# Reading an antibody interface on a single-stranded DNA-binding protein

A phenylalanine near the end of the chain offers its aromatic ring at one side of this site, which also takes in a helix and neighbouring strands. The target is a single-stranded DNA-binding protein from Bacillaceae, and the binder is an antibody Fv. Every structure and outcome here is predicted, with no binding measured.

Target: MGDINRCIVSGRLVKNPTLYYIERNNEQVAVCQFSIASDRGHRKNPNYIDIVVWREYGESCANHLVAGQEVTVDGKIVTRFRIDNGKNIKITELHAEEVKFGQKPKNESK

Starting binder: VH: QVQLVQSGGGLVKPGGSLRLSCAASGFTIRHYYMSWIRQAPGKGLEWVSDIFHRDSSTEYADFVKGRLTISRDNVKNSMYLHMNSLRVEDTAVYYCARGSYALRVWGQGTLVTVSA VL: EIVMTQSPGTLSLSPGETATLSCRASQMIKPYQVAWYQQRRGQAPRLLIYGASIRYTDTPDRFRGSGSGTDFILTISRLEPEDFAVYYCQYKHGSQLTFGQGTKLEIK

The two are predicted to dock like this:
Amino acid sequence: MGDINRCIVSGRLVKNPTLYYIERNNEQVAVCQFSIASDRGHRKNPNYIDIVVWREYGESCANHLVAGQEVTVDGKIVTRFRIDNGKNIKITELHAEEVKFGQKPKNESK
Amino acid sequence: QVQLVQSGGGLVKPGGSLRLSCAASGFTIRHYYMSWIRQAPGKGLEWVSDIFHRDSSTEYADFVKGRLTISRDNVKNSMYLHMNSLRVEDTAVYYCARGSYALRVWGQGTLVTVSA
Amino acid sequence: EIVMTQSPGTLSLSPGETATLSCRASQMIKPYQVAWYQQRRGQAPRLLIYGASIRYTDTPDRFRGSGSGTDFILTISRLEPEDFAVYYCQYKHGSQLTFGQGTKLEIK
Repeated sequence: MGDINRCIVSGRLVKNPTLYYIERNNEQVAVCQFSIASDRGHRKNPNYIDIVVWREYGESCANHLVAGQEVTVDGKIVTRFRIDNGKNIKITELHAEEVKFGQKPKNESK
Repeated sequence: QVQLVQSGGGLVKPGGSLRLSCAASGFTIRHYYMSWIRQAPGKGLEWVSDIFHRDSSTEYADFVKGRLTISRDNVKNSMYLHMNSLRVEDTAVYYCARGSYALRVWGQGTLVTVSA
Repeated sequence: EIVMTQSPGTLSLSPGETATLSCRASQMIKPYQVAWYQQRRGQAPRLLIYGASIRYTDTPDRFRGSGSGTDFILTISRLEPEDFAVYYCQYKHGSQLTFGQGTKLEIK
């Protein structure tokens, strides 16, 4: 019964993903993070969108995705806050439900 | 309950073919990274092949390319290893497993024996 | 490309002792790429440690993983009879999944 929250974007990974684990109530949960550069069209700077993929799917994404690779991400926008020098910093992330792997860059990583 | 149940296997002559099956229960196989691992008698563990989740992207160890093929049937929630042109050195217990950095769920293993 | 070398090949100890098992990578790797497995006689392997140091579900806390760079260690304190088995370290990155050759922990 919540508001509609769906976001579908495509772009290329800025860097290789990072992977780390956090503890959440009786389990260790994998968190995969990466940013994509999403093209805005002719002569415009890209949109940089932060992506989060959870759990074992996140491990799979971290293992497979490389810098420069195309992806399409389907998920939900989630915000959170972090305290930095006494100030709340709002962080907006796209929490992926699906990640479609696209074209890899030519001989860029492994 | 999450588990992988294997079937297939058996005795086959060199040059022969066989199909190993790995049925998943308690999870949807298309959402996961899946692997085949083998172990020759008295030897260690050796990676054979894996299949990536949604689009069936596959990878193979160098020693297996061209002879073994991994596949997945999302309707039957099962993974297969199609084995062709088998050699005596392919004799091993074959395991299926779920995971990428960590193989969290393992099947019980299926013995394949290749002998004249 | 990455080779994981385990030592020793065989370790003979008594129940109650502490086992130290080594796994060395041929080049620098990240802890999240490393896992440890136990295989008891006649059984499939099972995951013990992932992320180099994180215990998997139901892994007793006497099992401790550590290490970084090229050197990774599995320590088993207060050895129980069921701990006498073969242990494998594992590296994973992209299409490379590589196991060490194994360390057999046997009862003295």

Binder residues are marked HC (heavy chain) or LC (light chain) and numbered sequentially along each chain; unmarked residues are the target's. Each design mutates the template, meaning the best design so far.

## Design 1

Problem: How does HC Phe52Ile change predicted binding?

Solution: It erodes it severely. In the template, this CDR-H2 ring rests against Ser60, His64 and Phe101. With isoleucine, no reliable pose emerges, perhaps because a branched side chain fits poorly where a flat ring lay.

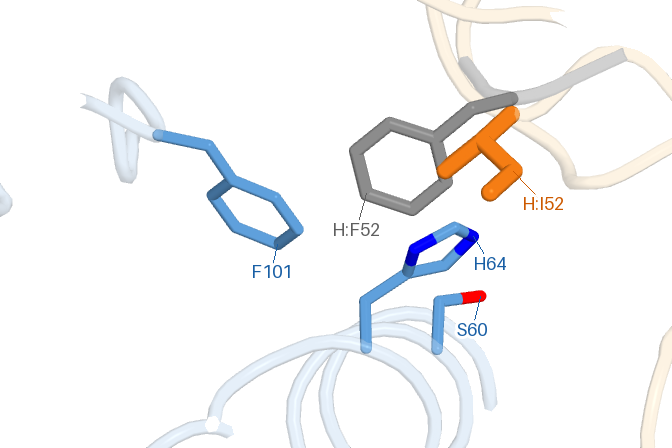
HC Phe52Ile is overlaid on the template's pose near Ser60, His64 and Phe101, with the old side chain gray, the new orange and target residues blue. Dashes in these pictures mark polar contacts in a single prediction; a bond that most other predictions lack is treated as absent in the text.

## Design 2

Problem: Is predicted binding worse or better with HC Arg98Ile/LC Tyr50Arg?

Solution: Worse. Uncharged isoleucine in CDR-H3 gives up the salt bridge to Glu56. The framework arginine hydrogen-bonds to the Gln28 backbone, but LC Tyr50's packing on Tyr21 disappears, as does LC Ile54's. Either mutation could be responsible.

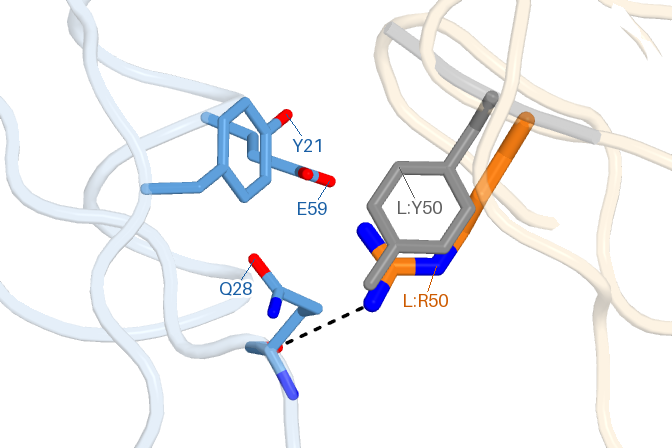
LC Tyr50Arg is shown with Tyr21, Gln28 and Glu59.

## Design 3

Problem: Is HC Tyr101His deleterious to predicted binding?

Solution: Yes, strongly. The CDR-H3 tyrosine lies across Leu19, Glu59, Ala62 and Asn63, whereas the histidine variant cannot be placed with confidence. A smaller, more polar ring may cover this partly nonpolar patch poorly.

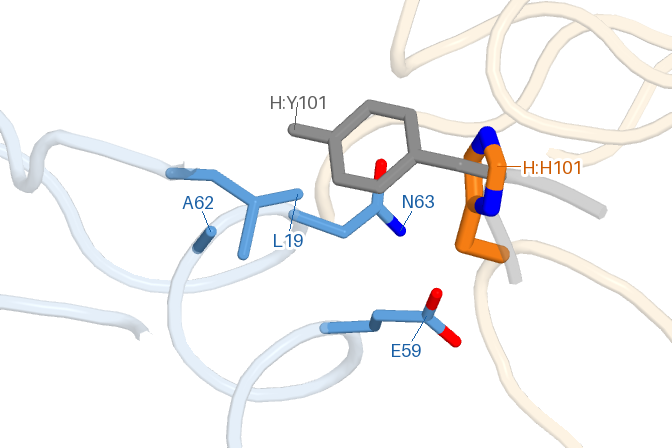
HC Tyr101His is shown with Leu19, Glu59, Ala62 and Asn63.

## Design 4

Problem: Is HC Phe52Met expected to enhance or reduce affinity?

Solution: It is expected to reduce it sharply, again leaving no trustworthy pose. Methionine is hydrophobic but flexible, so hydrophobicity alone seems insufficient beside His64 and Phe101.

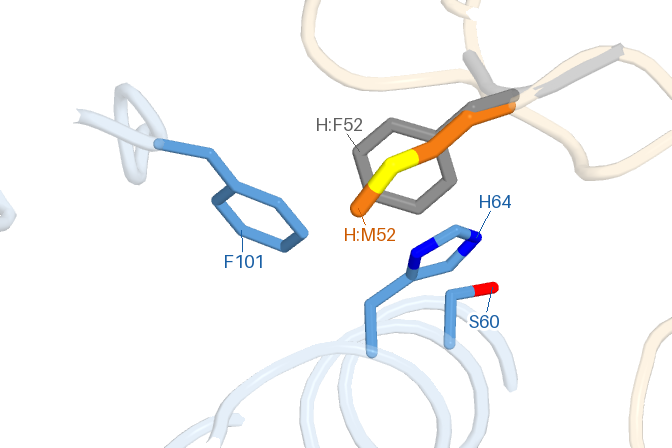
HC Phe52Met is overlaid on the template's pose near Ser60, His64 and Phe101.

## Design 5

Problem: Were the binder to carry LC Tyr50Arg alone, how would it fare against the template?

Solution: Likely far worse. The tyrosine that leans on Tyr21 is gone and the pose becomes uncertain, suggesting that an aromatic partner suits this spot better than a charge. Why design 2, which includes this mutation, suffers less is unclear.

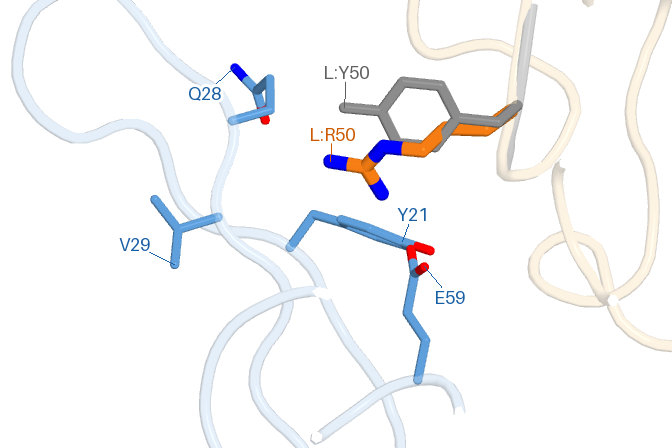
LC Tyr50Arg is overlaid on the template's pose near Tyr21, Gln28, Val29 and Glu59.

## Design 6

Problem: What effect does HC Arg54Glu have on predicted binding?

Solution: A favourable one, and this becomes the template. The CDR-H2 arginine's salt bridge to Glu98 gives way to a like-charge pairing, so electrostatics does not explain the gain. However, the glutamate packs against Phe101 and HC His31 gains a hydrogen bond to Glu98, which may compensate.

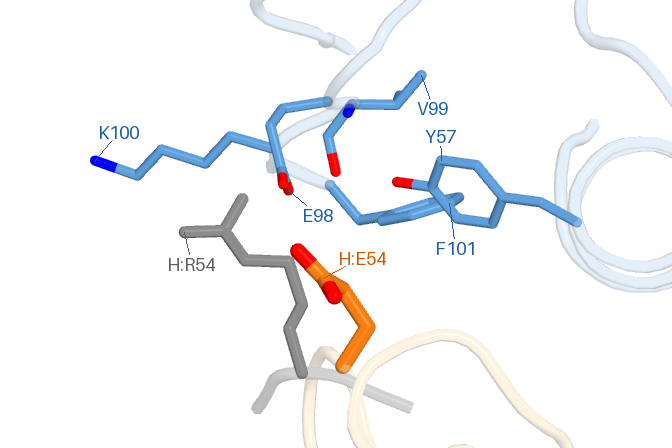
HC Arg54Glu is shown with Glu98, Lys100 and Phe101.

## Design 7

Problem: How does HC Tyr101Leu/LC Gly94Leu change predicted binding?

Solution: It erodes it. HC Leu101 keeps Glu59 and Asn63 but no longer reaches Leu19 or Ala62, while LC Leu94, in CDR-L3, preserves the backbone hydrogen bond to Asn63. HC Ser100 gains contacts with Glu59 and Ser60, but HC Tyr33 loses Asn63 and HC His31 its bond to Ser60. These losses may outweigh the gains.

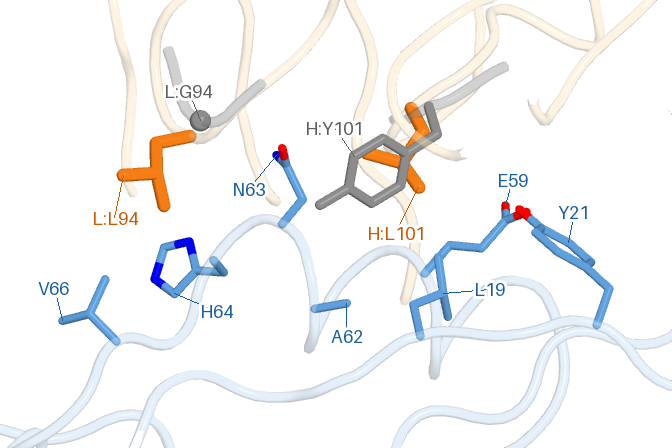
HC Tyr101Leu/LC Gly94Leu is shown with Leu19, Glu59, Ala62, Asn63 and Val66.

## Design 8

Problem: Is predicted binding worse or better with HC Tyr33Asp/Tyr101Leu?

Solution: Better, and both mutations enter the template. In CDR-H1, tyrosine's spread over Ser60, Asn63 and His64 shrinks to an aspartate hydrogen-bonded to Ser60. HC Leu101 again covers Glu59 and Asn63.

HC His53 now meets Tyr57 and Ser60 in place of HC His31, and HC Glu54 bonds to the Phe101 backbone, although HC Arg30 loses its salt bridge to Glu98. The smaller side chains may let CDR-H2 settle closer, but neither can be credited alone.

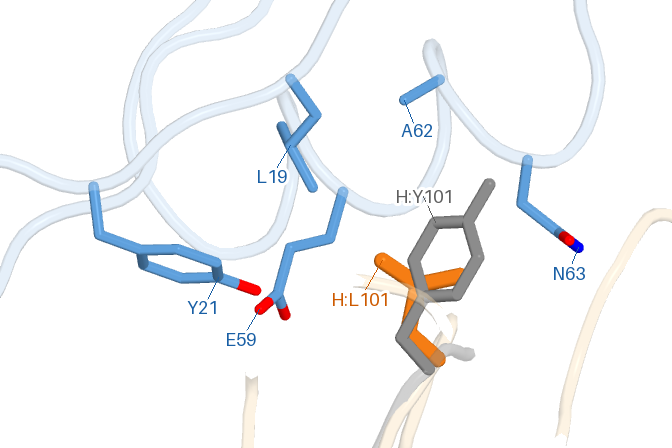
HC Tyr101Leu is shown with Leu19, Glu59, Ala62 and Asn63.

## Design 9

Problem: Is HC Phe52Leu/Arg98Asp deleterious to predicted binding?

Solution: Yes, greatly. Leucine still touches His64 and Phe101, but aspartate puts a negative charge beside Glu56, where arginine formed a salt bridge. HC His53 also loses its bond to Ser60. Repulsion is a plausible cause, though leucine may share the blame.

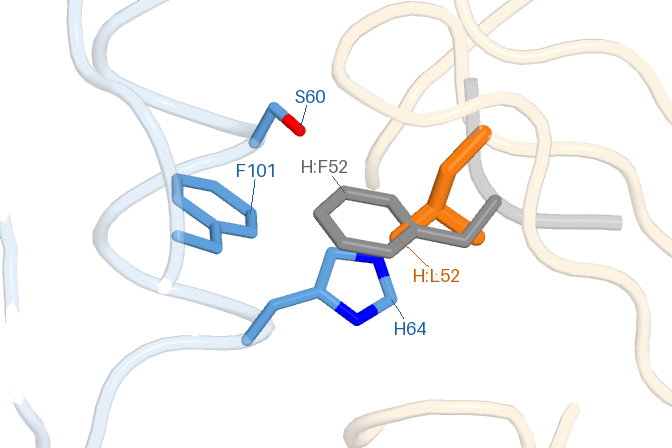
HC Phe52Leu is shown with Ser60, His64 and Phe101.

## Design 10

Problem: Is HC Tyr32Val/LC Tyr32Asn expected to enhance or reduce affinity?

Solution: It is expected to reduce it. In CDR-H1, valine only grazes Glu56, against which the tyrosine lay. In CDR-L1, asparagine keeps contact with Leu19 and adds a hydrogen bond to its backbone. That bond apparently cannot make up for removing both broad rings.

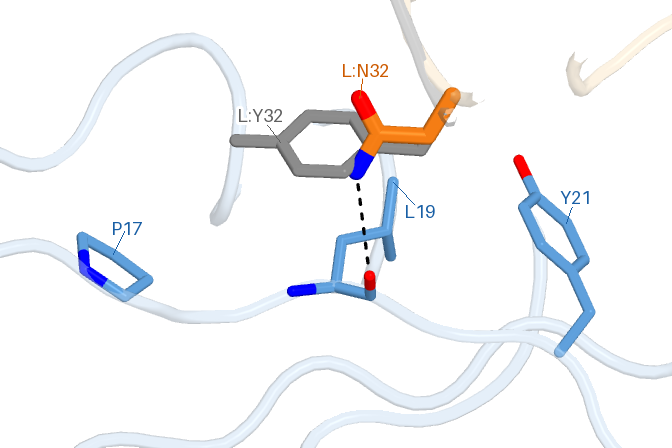
LC Tyr32Asn is shown with Pro17, Leu19 and Tyr21.

## Design 11

Problem: Were the binder to carry LC His93Tyr/Gly94Leu, how would it fare against the template?

Solution: Likely better, and the pair is carried forward. LC Leu94 keeps the backbone bond to Asn63 and adds nonpolar contact with Val66, which glycine cannot supply. LC Tyr93 only brushes Asn16, Ala62 and Asn63, much as histidine brushed Asn63. The Val66 contact is an attractive explanation, but the same leucine appears in the weaker design 7, so context probably matters.

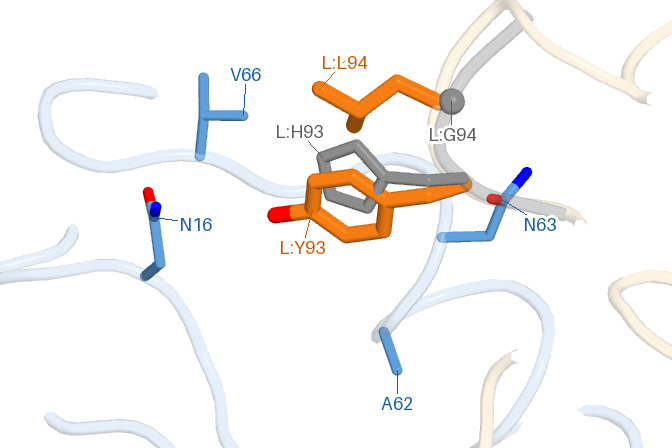
LC His93Tyr/Gly94Leu is shown with Asn16, Ala62, Asn63 and Val66.

## Design 12

Problem: What effect does HC Phe52Gly have on predicted binding?

Solution: A roughly neutral one, so the template stays. The ring's contacts with His64 and Phe101 vanish, and HC Glu54 also lets go of Phe101. Meanwhile LC Leu94 picks up His64, perhaps compensating. In this template, an empty space appears tolerable.

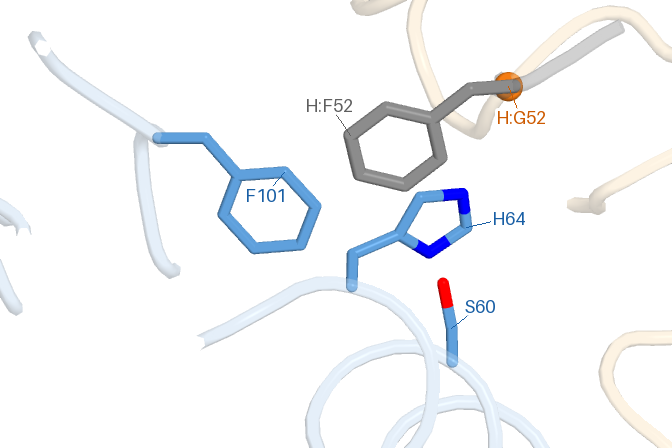
HC Phe52Gly is shown with Ser60, His64 and Phe101.

## Design 13

Problem: How does HC Leu101Ala/LC Leu94Ala change predicted binding?

Solution: It erodes it. HC Ala101 reaches Glu59 but not Asn63, and LC Ala94 bonds to Asn63 through the backbone but misses Val66. HC Ser100 and LC Tyr93 gain contact with Asn63, yet the methyl groups probably bury too little surface.

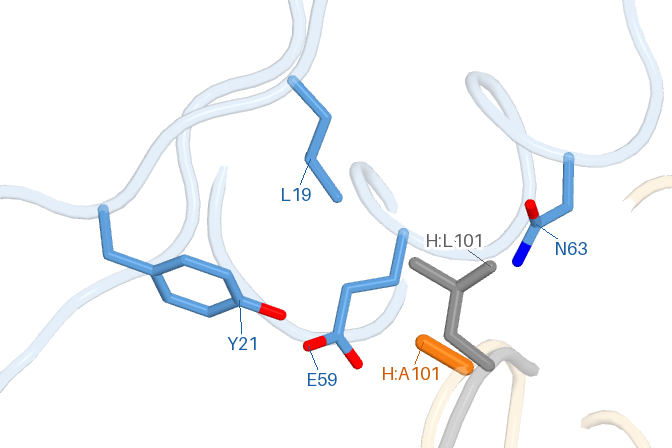
HC Leu101Ala is shown with Leu19, Tyr21, Glu59 and Asn63.

## Design 14

Problem: Is predicted binding worse or better with HC Phe52Ile/His53Gln?

Solution: Worse. Isoleucine retains His64 but loses Phe101, while glutamine stays against Tyr57 without histidine's hydrogen bond to Ser60. Since glycine is tolerated at HC 52, awkward shape or the missing bond may matter more than the lost Phe101 contact.

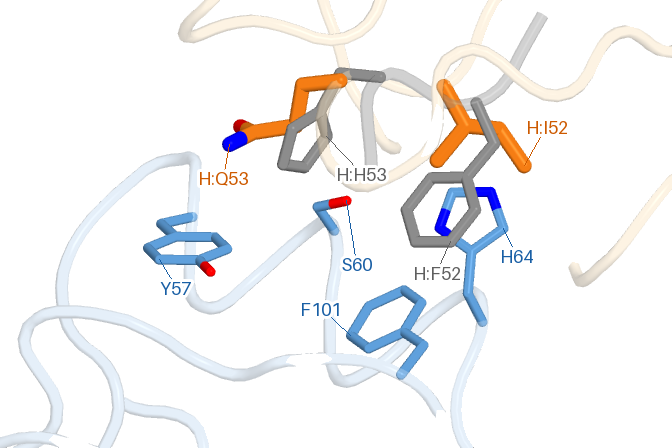
HC Phe52Ile/His53Gln is shown with Tyr57, Ser60, His64 and Phe101.

## Design 15

Problem: Is HC His31Asp/LC Lys92Arg deleterious to predicted binding?

Solution: No, it is about neutral, and the template is unchanged. By now HC 31 has no consistent target contact, with either side chain. In CDR-L3, arginine keeps the positive charge and skims Asn63, where lysine packed more closely.

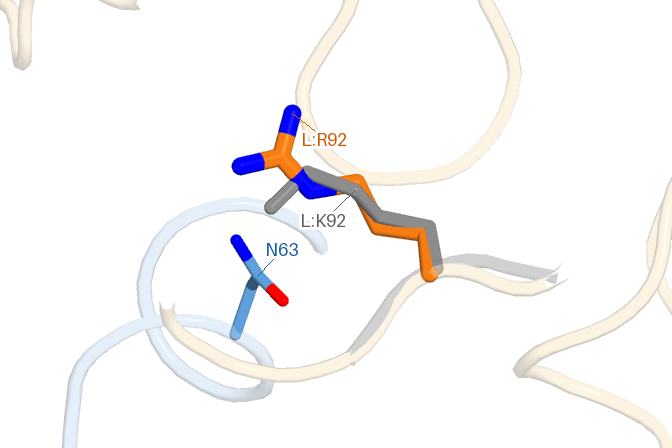
LC Lys92Arg is shown with Asn63.

## Design 16

Problem: Is HC Tyr32Gly/Leu101Met expected to enhance or reduce affinity?

Solution: It is expected to reduce it. Methionine keeps Glu59 and Asn63 and extends to Leu19, but glycine abandons the packing on Glu56. As in design 10, losing HC Tyr32 is a plausible cause, though it is never tested alone.

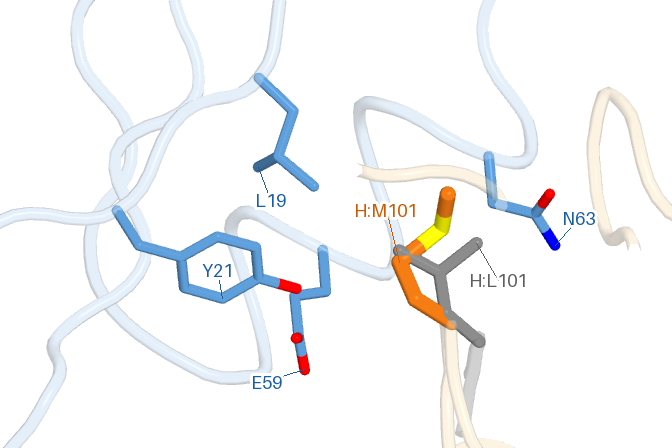
HC Leu101Met is shown with Leu19, Tyr21, Glu59 and Asn63.

## What the target favours

The best binder is design 11, carrying HC Tyr33Asp/Arg54Glu/Tyr101Leu and LC His93Tyr/Gly94Leu. It is predicted to bind far better than the start, with a confidently modelled interface.

Final binder: VH: QVQLVQSGGGLVKPGGSLRLSCAASGFTIRHYDMSWIRQAPGKGLEWVSDIFHEDSSTEYADFVKGRLTISRDNVKNSMYLHMNSLRVEDTAVYYCARGSLALRVWGQGTLVTVSA VL: EIVMTQSPGTLSLSPGETATLSCRASQMIKPYQVAWYQQRRGQAPRLLIYGASIRYTDTPDRFRGSGSGTDFILTISRLEPEDFAVYYCQYKYLSQLTFGQGTKLEIK

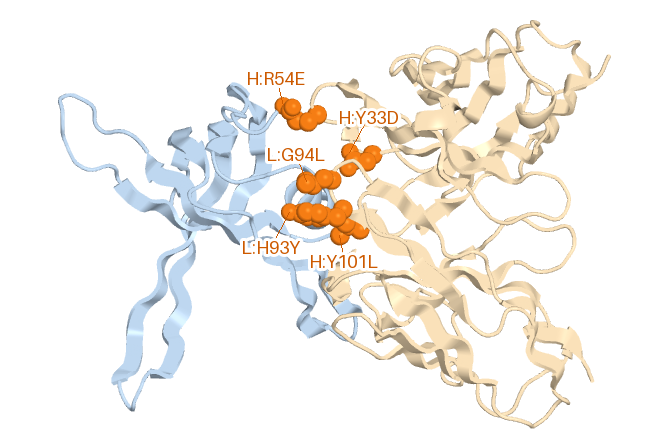
The final complex is shown with the target pale blue, the binder pale orange and side chains that differ from the start as orange spheres.

Along the helix, the predictions favour arginines at HC 98 and HC 104 opposite Glu56 and Glu59, with HC Tyr32 also covering Glu56. Ser60 takes hydrogen bonds from HC Asp33 and HC His53. Leucine suits HC 101, over Glu59 and Asn63, when accompanied by HC Asp33.

Around the helix, they favour LC Tyr50 against Tyr21, LC Tyr32 against Leu19, and LC Leu94, alongside LC Tyr93, reaching Val66 while its backbone holds Asn63. Near Phe101, glutamate is preferred to arginine at HC 54. Phenylalanine suits HC 52, although glycine does about as well in the improved template.

The predictions disfavour isoleucine or methionine at HC 52, histidine at HC 101 and arginine at LC 50. On the weaker evidence of paired mutations, they also discourage leucine at HC 52, removing the positive charge facing Glu56, shrinking HC Tyr32 and trimming the interface leucines to alanine.